# Notebook: a helical minibinder against a phage tail terminator

The target is a tail terminator protein from a marine sediment metagenome; the sequence may be one domain of it. Proteins of this family cap the tail tube of a bacteriophage.

Target sequence: MAYANVAYETFLTGMETILREEFKGSASVYIAEIPEAQTGIAIRLWYLGFEAVDPPFLAVAQEYRHSAEVIVSLPEGDEIVETIDARLEFMSRALRILNDNKNYSPSSVYKWHDGVGDEGEKQEPEIDAETGLKIKEEGWRFIYSATVTEPIA

Starting binder, 91 residues: SAFRIIKDRFAEIRAESAPHPGENLERNRRELLELIRRLPFPDDARRMAREIVDEWAKRMREVAGQGDESAVTRVWNYAEVAFAVVAQQNS

Co-folded model of the target and the binder:
Amino acid sequence: MAYANVAYETFLTGMETILREEFKGSASVYIAEIPEAQTGIAIRLWYLGFEAVDPPFLAVAQEYRHSAEVIVSLPEGDEIVETIDARLEFMSRALRILNDNKNYSPSSVYKWHDGVGDEGEKQEPEIDAETGLKIKEEGWRFIYSATVTEPIA
Amino acid sequence: SAFRIIKDRFAEIRAESAPHPGENLERNRRELLELIRRLPFPDDARRMAREIVDEWAKRMREVAGQGDESAVTRVWNYAEVAFAVVAQQNS
């Protein structure tokens, strides 16, 4: 049995849709981007990979467990959102809404189940000593995973 | 269409089976195969629809009754996605 290309972009845009509906204008949601200027709370999604779960189904459908990193960050110097309570509140909302959508089905040919986020942790900022570039933003992060049934493309 | 009828009936069977996923498995398999026989499928599509039903039943028999809700959900999702894919290919 052969696997086809994995639809990881659909997983990421599904997460983006769930988060954008929850946060609307109170936070911005980005896939694999760091905006040059951030004026509010940002939620960033970084794909971490996939794992095949079961053999493909009659060369028609395949199933993977996808994982993505969710990072909730604050702009530097934003006094309104610098409190630890605000940061934890936004992280808790993001984790909660993704867990509430653990069986998301964006279409008849793309179904996920057992979506779950881990407990999350504070992310300290990190700067590459050689380049001076920011490697990690200060924020709160967790990993969200879901088992997804998708067509063989 | 024939695929829409099968897909709809399969979804009904999934809902009816939720409390006890494997309890009426062979009866449900036979019902679905009889429905496929009577519906106006093109020949190649009928073969694929029968294969989906048989593969679903095989995998469900392996996982039902073991208390693994995730594995049961995966088997249902596989078959439902497979029906949807084949239906789109034959629309």
């Amino acid at each position: 049995m052969a696997y086809a290309n994995v639809a990881y972009e659909t997983f990421l845009t599904g997460m983006e849709t769930i988060l954008r509906e929850e946060f609307k204008g109170s936070a911005s949601v980005y896939i694999a981007e760091i905006p040059e200027a951030q004026t509010g709370i940002a939620i960033r999604l970084w794909y971490l990979g996939f794992e095949a779960v079961d053999p493909p189904f009659l060369a028609v459908a395949q199933e993977y467990r996808h994982s993505a990193e969710v990072i909730v960050s604050l702009p530097e110097g934003d006094e309104i959102v610098e409190t630890i309570d605000a940061r934890l509140e936004f992280m808790s909302r993001a984790l909660r809404i993704l867990n509430d959508n653990k069986n998301y089905s964006p279409s008849s040919v793309y179904k996920w189940h057992d979506g779950v986020g881990d407990e999350g942790e504070k992310q300290e900022p990190e700067i590459d000593a050689e380049t001076g570039l920011k490697i990690k933003e200060e924020g709160w992060r967790f990993i969200y995973s879901a088992t997804v049934t998708e067509p063989i493309a | 269409s024939a695929f829409r009828i099968i897909k709809d009936r399969f979804a009904e069977i999934r809902a009816e089976s939720a409390p006890h996923p494997g309890e009426n498995l062979e009866r449900n398999r036979r019902e679905l195969l009889e429905l496929i026989r009577r519906l106006p499928f093109p020949d190649d599509a009928r073969r694929m629809a029968r294969e989906i039903v048989d593969e679903w039943a095989k995998r469900m028999r392996e996982v039902a009754g073991q208390g693994d809700e995730s594995a049961v959900t995966r088997v249902w999702n596989y078959a439902e996605v497979a029906f949807a894919v084949v239906a789109q290919q034959n629309s």

The site combines two surfaces. One is a loop that offers D54, F57, L58 and V60 and runs into a strand with A61 and E63. The other is built from strand residues Y110 to H113 and T149 to P151, with N103, S108, V109 and D114 in loops close by. It is therefore a greasy patch around F57, L58 and V60, with acidic D54 and E63 beside it and basic K111 further along.

The binder meets this site mostly with helix 4, helped by helix 3. On helix 4, R74 formed salt bridges with the target's D54 and E63, E80 formed one with K111, and S70 hydrogen-bonded to D114. Y78, V81, A82 and V85 covered the less polar ground between. On helix 3, I52, E55 and R59 sat against F57, the first two also against L58.

Nothing here was tested at the bench: the structures, and every effect on binding, are a model's predictions. Each round changed the best design so far, and a mutation was kept only if the prediction improved.

## Round 1: N77Y

N77 sits on helix 4, where its side chain lay against the target's K111. The mutation replaced this small polar residue with a tyrosine.

N77Y was disfavored by the calculation, and N77 stayed. Y77 still touched K111 and reached H113 as well, while the binder's R74 lost its contact with the target's V53. The added ring was probably too bulky for this spot, despite the extra neighbor.

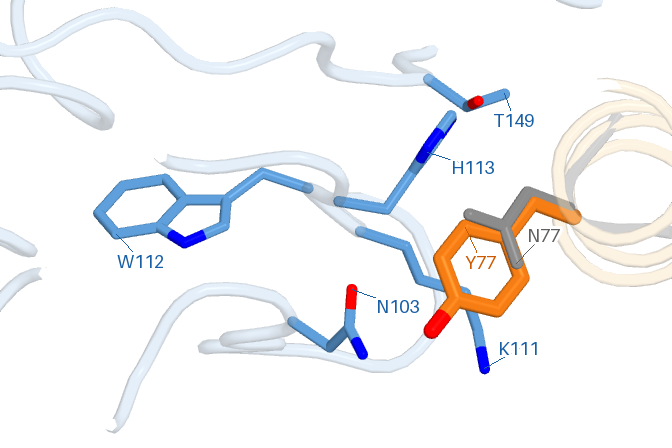
Close-up of N77Y, with the old side chain in gray, the new one in orange and target residues N103, K111, W112, H113 and T149 in blue. Throughout, dashed lines are the polar contacts of just the one model drawn; the description keeps to bonds found in a majority of the models.

## Round 2: V81I

V81, on helix 4, was in the thick of the interface, touching the target's A61, V109, K111, T149 and E150. Isoleucine is also nonpolar, but one carbon larger.

The predicted effect was negative, so V81 was retained. I81 kept only V109 and T149, and two binder neighbors lost contacts too: T73 with H113, and R74 with V53. Even one more carbon seems to have been too much for a closely fitted position.

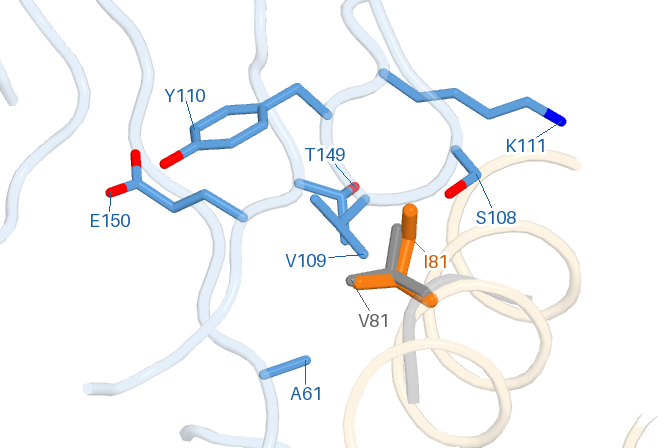
Close-up of V81I with target residues A61, S108, V109, Y110, K111, T149 and E150.

## Round 3: E51M

E51, on helix 3, only grazed the target's L58. Methionine exchanged its negative charge for a long, flexible, nonpolar side chain.

Predicted affinity was about the same, and E51 was kept. M51 did settle against L58, a sensible pairing of two nonpolar residues. That one contact, at the rim of the site, was apparently worth little.

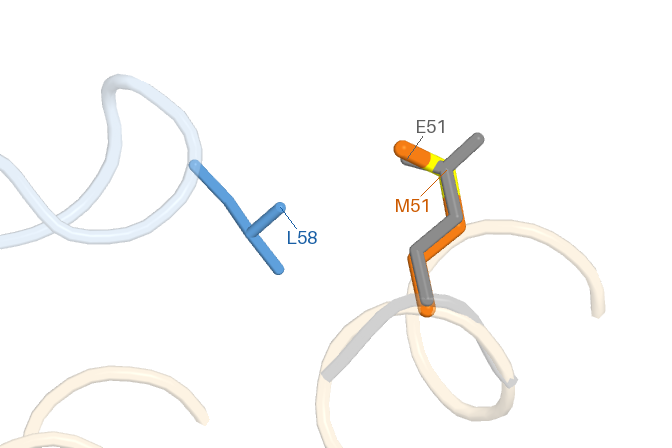
Close-up of E51M with target residue L58.

## Round 4: E55S

E55, also on helix 3, rested against the target's F57 and L58. Serine is much shorter and carries no charge.

E55S was predicted to strengthen binding, and it became part of the best design so far. S55 still touched F57 and L58. Around it, the binder's Y78 gained P56 and L58, including a hydrogen bond to the backbone of L58, whereas I52 lost F57, R59 lost its hydrogen bond to the backbone of P55, and R74 lost V53. A likely reason is that a charged group no longer had to sit against two nonpolar residues.

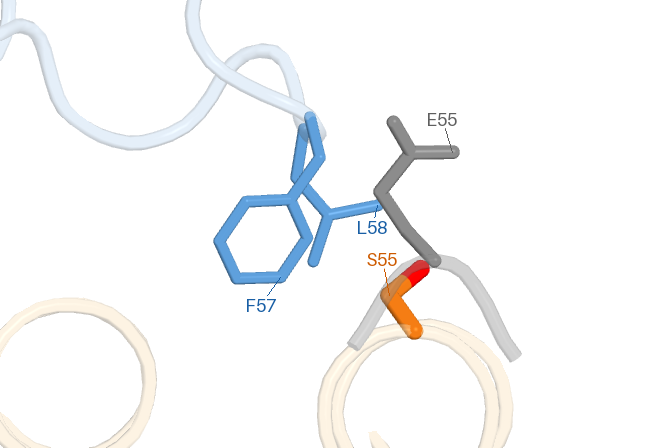
Close-up of E55S with target residues F57 and L58.

## Round 5: A84E

A84, on helix 4, lay against the target's S108. Glutamate put a longer, negatively charged side chain there.

Predicted affinity was lower, and the alanine stayed. E84 hydrogen-bonded to S108 and touched V109 too, so it lost nothing locally. The gain may not have repaid the cost of burying part of a charged side chain where a small one had fitted.

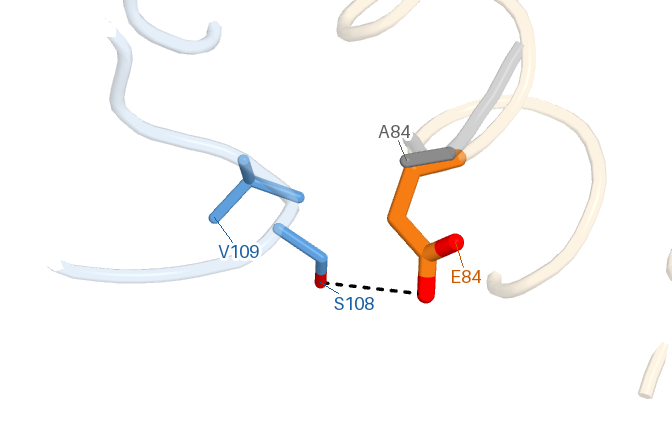
Close-up of A84E with target residues S108 and V109.

## Round 6: T73A

T73, on helix 4, touched the target's H113. Alanine removed its hydroxyl and a methyl group.

The calculation disfavored T73A, and the threonine was kept. A73 still met H113, so the list of contacts does not account for the loss. The smaller side chain may simply have covered less of the histidine.

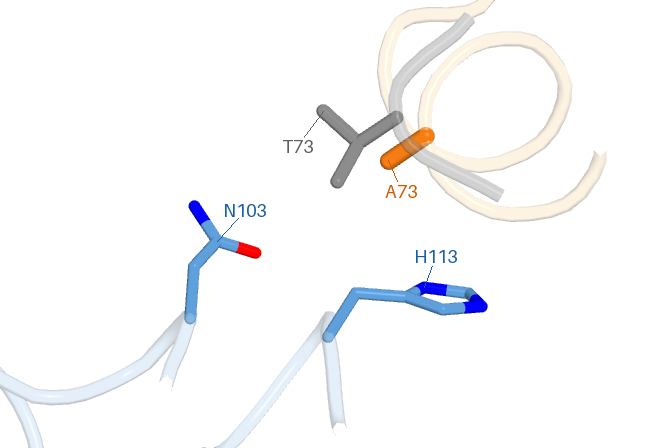
Close-up of T73A with target residues N103 and H113.

## Round 7: Y78L

Since E55S, Y78 on helix 4 had touched the target's P56, F57, L58, A61, E63 and T149, with hydrogen bonds to the backbone of L58 and A61. Leucine is smaller, has no ring and cannot form those hydrogen bonds.

Y78L was favored by the calculation and was carried forward. L78 kept only F57 and E63; nearby, the binder's A82 gained F57 and S55 lost L58. By count of contacts this looks like a step back, so the count does not explain the result. One possibility is that a wholly nonpolar side chain suits the ground beside F57 better than one with a hydroxyl to satisfy.

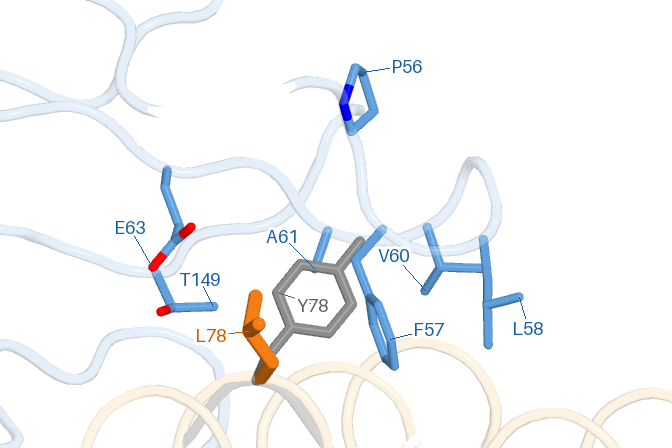
Close-up of Y78L with target residues P56, F57, L58, V60, A61, E63 and T149.

## Round 8: A84E, on the new background

The same mutation was tried again, now with S55 and L78 in place. A84 still lay against the target's S108.

Once more A84E was predicted to weaken binding, and A84 remained. E84 again hydrogen-bonded to S108 and touched V109. The binder's E51 and S55 picked up L58 and L78 picked up T149, while V85 lost V109. The explanation offered in round 5, a charged side chain in a small space, still fits.

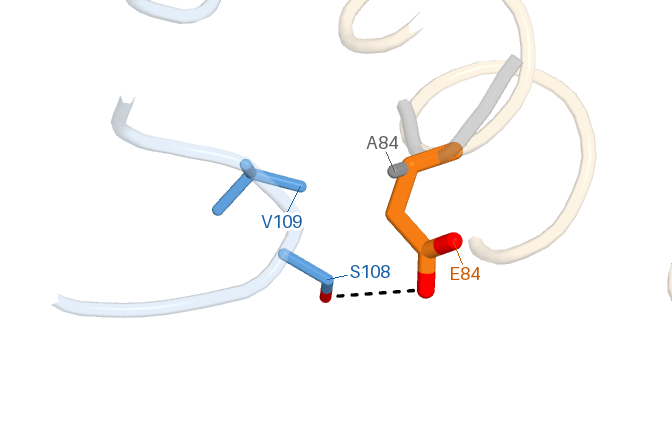
Close-up of A84E, on the background carrying E55S and Y78L, with target residues S108 and V109.

## Round 9: R14K

R14, on helix 1, is well away from the main contact surface and only skimmed the target's K111. Lysine keeps the positive charge on a slimmer side chain.

Predicted affinity was higher, and R14K joined the best design so far. K14 made no lasting contact with the target. Elsewhere the binder's T73 gained N103 and V85 lost V109. The contacts do not explain the improvement; at most, a slimmer side chain may sit more easily near the like-charged K111.

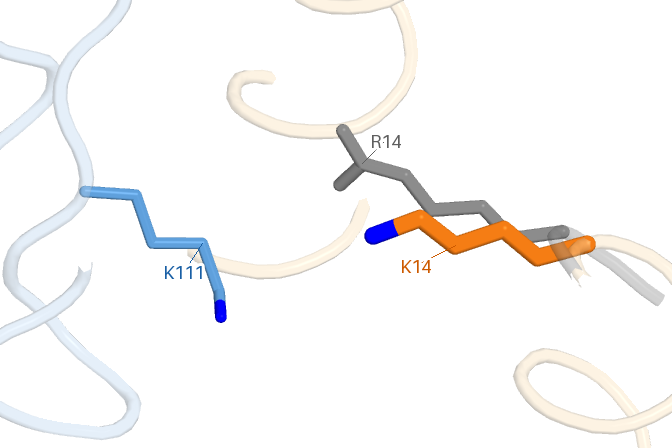
Close-up of R14K with target residue K111.

## Round 10: L78K

L78, the leucine brought in by round 7, touched the target's F57 and E63. Lysine offered a positive charge to a neighborhood that includes two acids.

The predicted effect was strongly negative, and L78 stayed. K78 did form salt bridges with D54 and E63, and it still lay along F57; the binder's T73 lost N103. The likely trouble is a charge placed against a nonpolar patch, at a cost that the new salt bridges did not cover. The binder's R74 already served both acids.

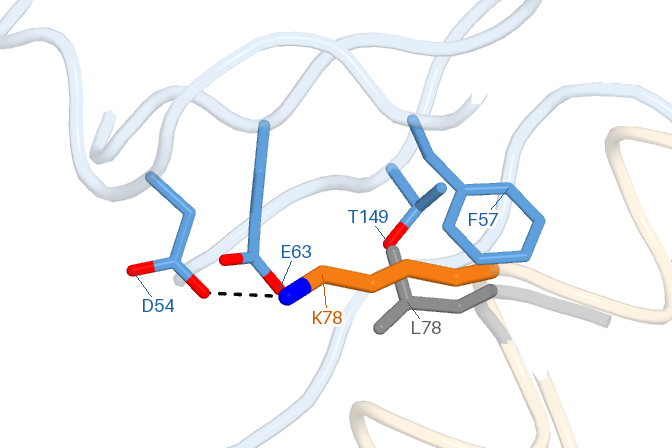
Close-up of L78K with target residues D54, F57, E63 and T149.

## Round 11: R30E

R30, on helix 2, had no lasting contact with the target. Glutamate reversed its charge.

The calculation saw practically no difference, and R30 was kept. E30 made no lasting contact either, which is reason enough for a neutral result.

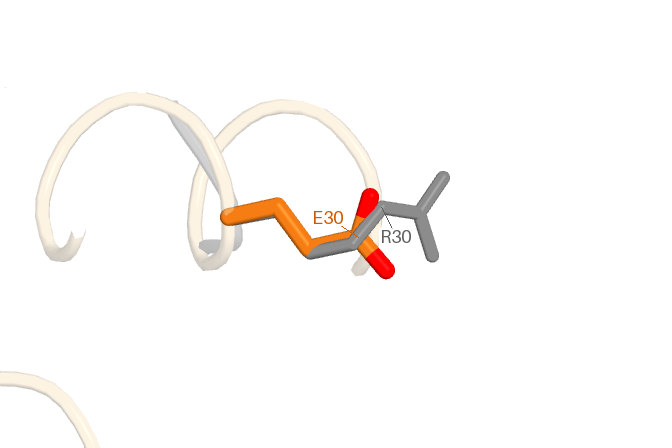
Close-up of R30E; no target residue is close enough to be drawn.

## Round 12: M48E

M48, on helix 3, lightly brushed the target's L58 and V60. Glutamate replaced this nonpolar side chain with a charged one.

M48E was predicted to weaken binding, and the methionine stayed. E48 had no steady contact with the target, and the binder's T73 lost N103. A negative charge is a poor partner for leucine and valine, which probably explains at least part of the drop.

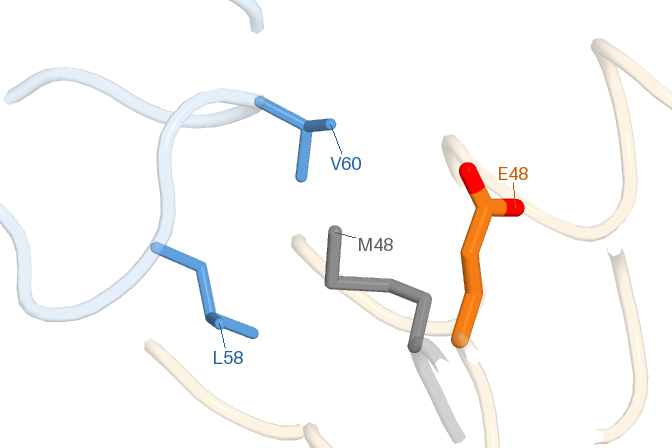
Close-up of M48E with target residues L58 and V60.

## Round 13: Q88I

Q88, near the end of helix 4, came only lightly near the target's S108 and V109. Isoleucine made the position nonpolar.

Predicted affinity hardly moved, and Q88 was kept. I88 had just a faint contact with V109, so there was little for the change in polarity to act on.

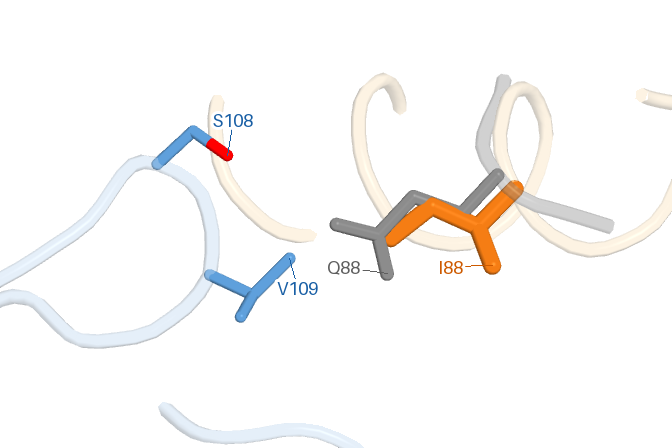
Close-up of Q88I with target residues S108 and V109.

## Round 14: A82N

A82, on helix 4, sat against the target's F57. Asparagine is larger and polar.

The calculation disfavored A82N by a wide margin, and A82 remained. N82 touched L58 and V60 and hydrogen-bonded to the backbone of A61, but no longer rested on F57; the binder's L78 gained P56. The probable cause is a polar group forced in among nonpolar residues, which one hydrogen bond did not offset.

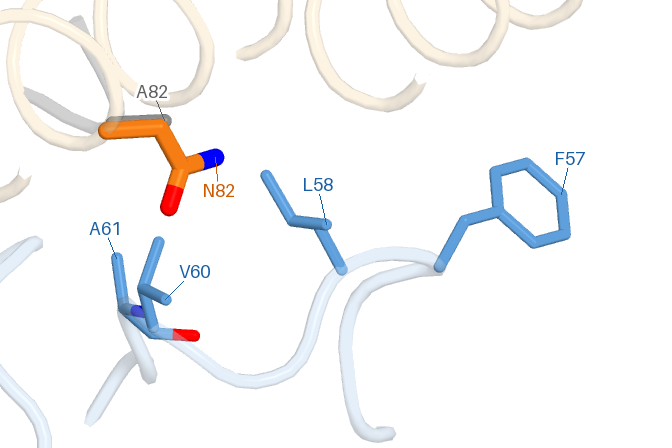
Close-up of A82N with target residues F57, L58, V60 and A61.

## Round 15: V85W

V85, on helix 4, lay against the target's P151. Tryptophan is also largely nonpolar, but far bigger.

Predicted affinity fell, and the valine was kept. W85 touched V60, P151 and A153, and its neighbors gained as well: V81 met P151 and A82 met V60. More contact did not mean a better prediction, perhaps because the large ring system was hard to fit in.

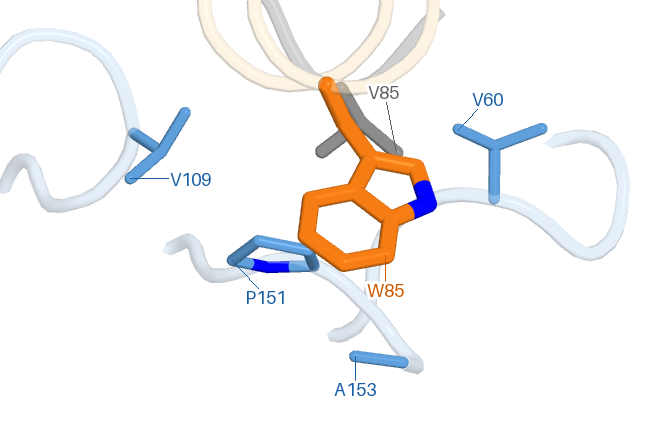
Close-up of V85W with target residues V60, V109, P151 and A153.

## Round 16: V86I

V86, on helix 4, made only slight contact with the target's V60. Isoleucine added a single carbon.

The prediction was essentially unchanged, and V86 stayed. I86 met V60 just as lightly, so the small nonpolar addition changed little at the interface.

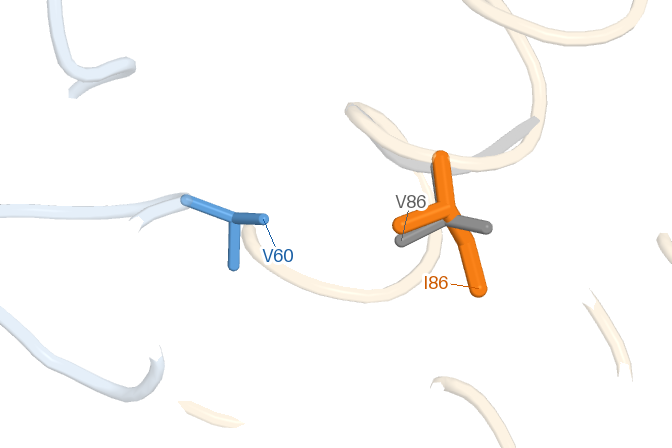
Close-up of V86I with target residue V60.

## Round 17: N77W

N77 now touched the target's K111 and hydrogen-bonded to the backbone of W112. Tryptophan brought a larger aromatic system than the tyrosine of round 1.

N77W was predicted to weaken binding severely, and N77 was retained. W77 reached N103, S105, K111 and H113, but the hydrogen bond to W112 was gone. The binder's T73 lost H113, V81 lost E150 and A84 lost S108. As with tyrosine, bulk is the likely problem, here disturbing the neighbors more widely.

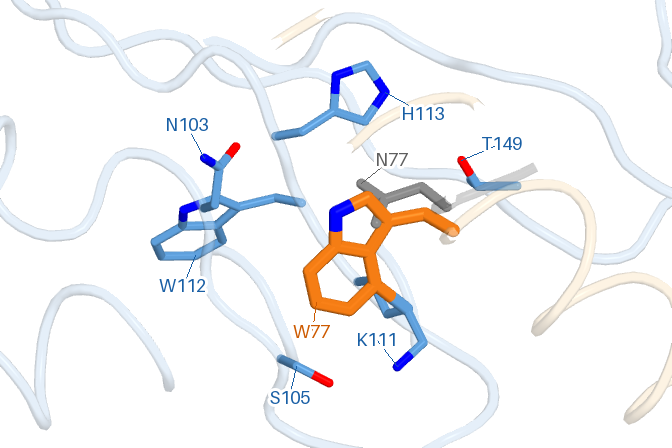
Close-up of N77W with target residues N103, S105, K111, W112, H113 and T149.

## Round 18: V81Y

V81 touched the target's V109, K111, T149 and E150. Tyrosine replaced it with a much larger, aromatic side chain carrying a hydroxyl.

The predicted effect was negative and large, and V81 stayed. The model could not place Y81 with confidence, so its contacts cannot be read. Together with the isoleucine result, this suggests a position with little room to spare.

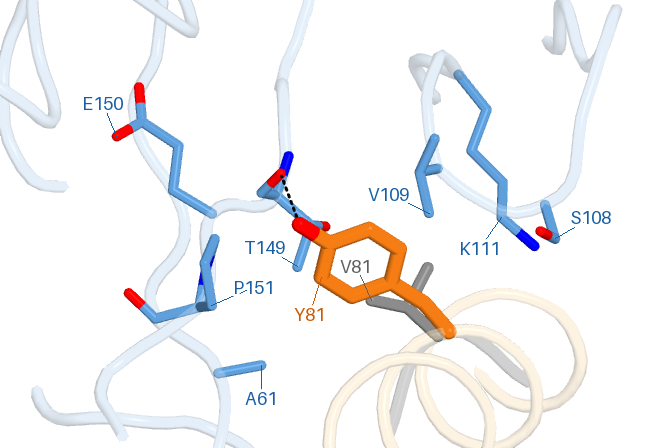
Close-up of V81Y with target residues A61, S108, V109, K111, T149, E150 and P151.

## The best design: E55S, Y78L and R14K

The best design overall is the one reached in round 9. It carries three mutations, and its predicted affinity is far higher than that of the starting binder.

Best binder sequence: SAFRIIKDRFAEIKAESAPHPGENLERNRRELLELIRRLPFPDDARRMAREIVDSWAKRMREVAGQGDESAVTRVWNLAEVAFAVVAQQNS

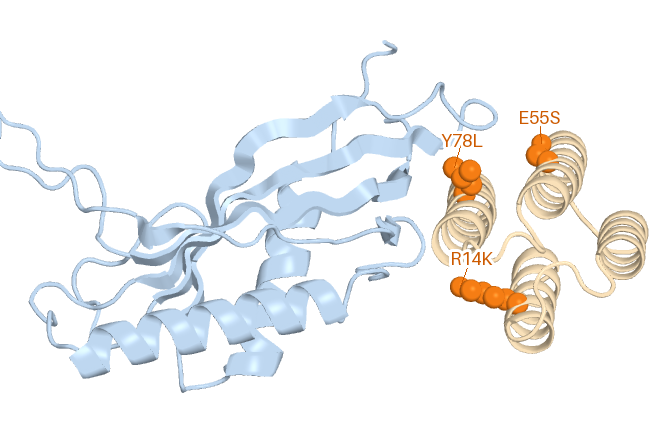
The whole final complex, with the target in pale blue, the binder in pale orange and the side chains that differ from the start as orange spheres.

## What this target wants from a binder

The predictions favor a binder that lays one helix across the site with small, well-fitted side chains, and a second helix against F57 and L58.

Next to the target's F57, position 78 favored nonpolar leucine. Tyrosine ranked lower despite more contacts, and lysine ranked far lower despite two salt bridges. Position 82 favored alanine over polar asparagine. On helix 3, serine at 55 was preferred to glutamate, and at 48 methionine was preferred to glutamate. The shared lesson is to keep charge away from this greasy patch. Simply adding nonpolar surface at its rim, as at 51, brought nothing.

Along the strands, small size mattered most. Position 81 favored valine over isoleucine and tyrosine, 85 favored valine over tryptophan, and 84 favored alanine over glutamate on two backgrounds. Position 77 favored asparagine over both aromatic residues tried, and 73 favored threonine over alanine, so smaller is not always better.

Charge appears useful where it meets its opposite: the binder's R74 with D54 and E63, and E80 with K111. S70 adds a hydrogen bond to D114. None of these three was mutated, so their value is inferred from the modelled contacts alone.

Positions 30, 86 and 88 tolerated the one change each received. R14K helped for reasons the contacts do not show, so it is better treated as an observation than as a rule.

Above all, extra contacts were a poor guide. Several disfavored mutations gained neighbors or hydrogen bonds, so a new contact should be weighed against the bulk or charge needed to make it.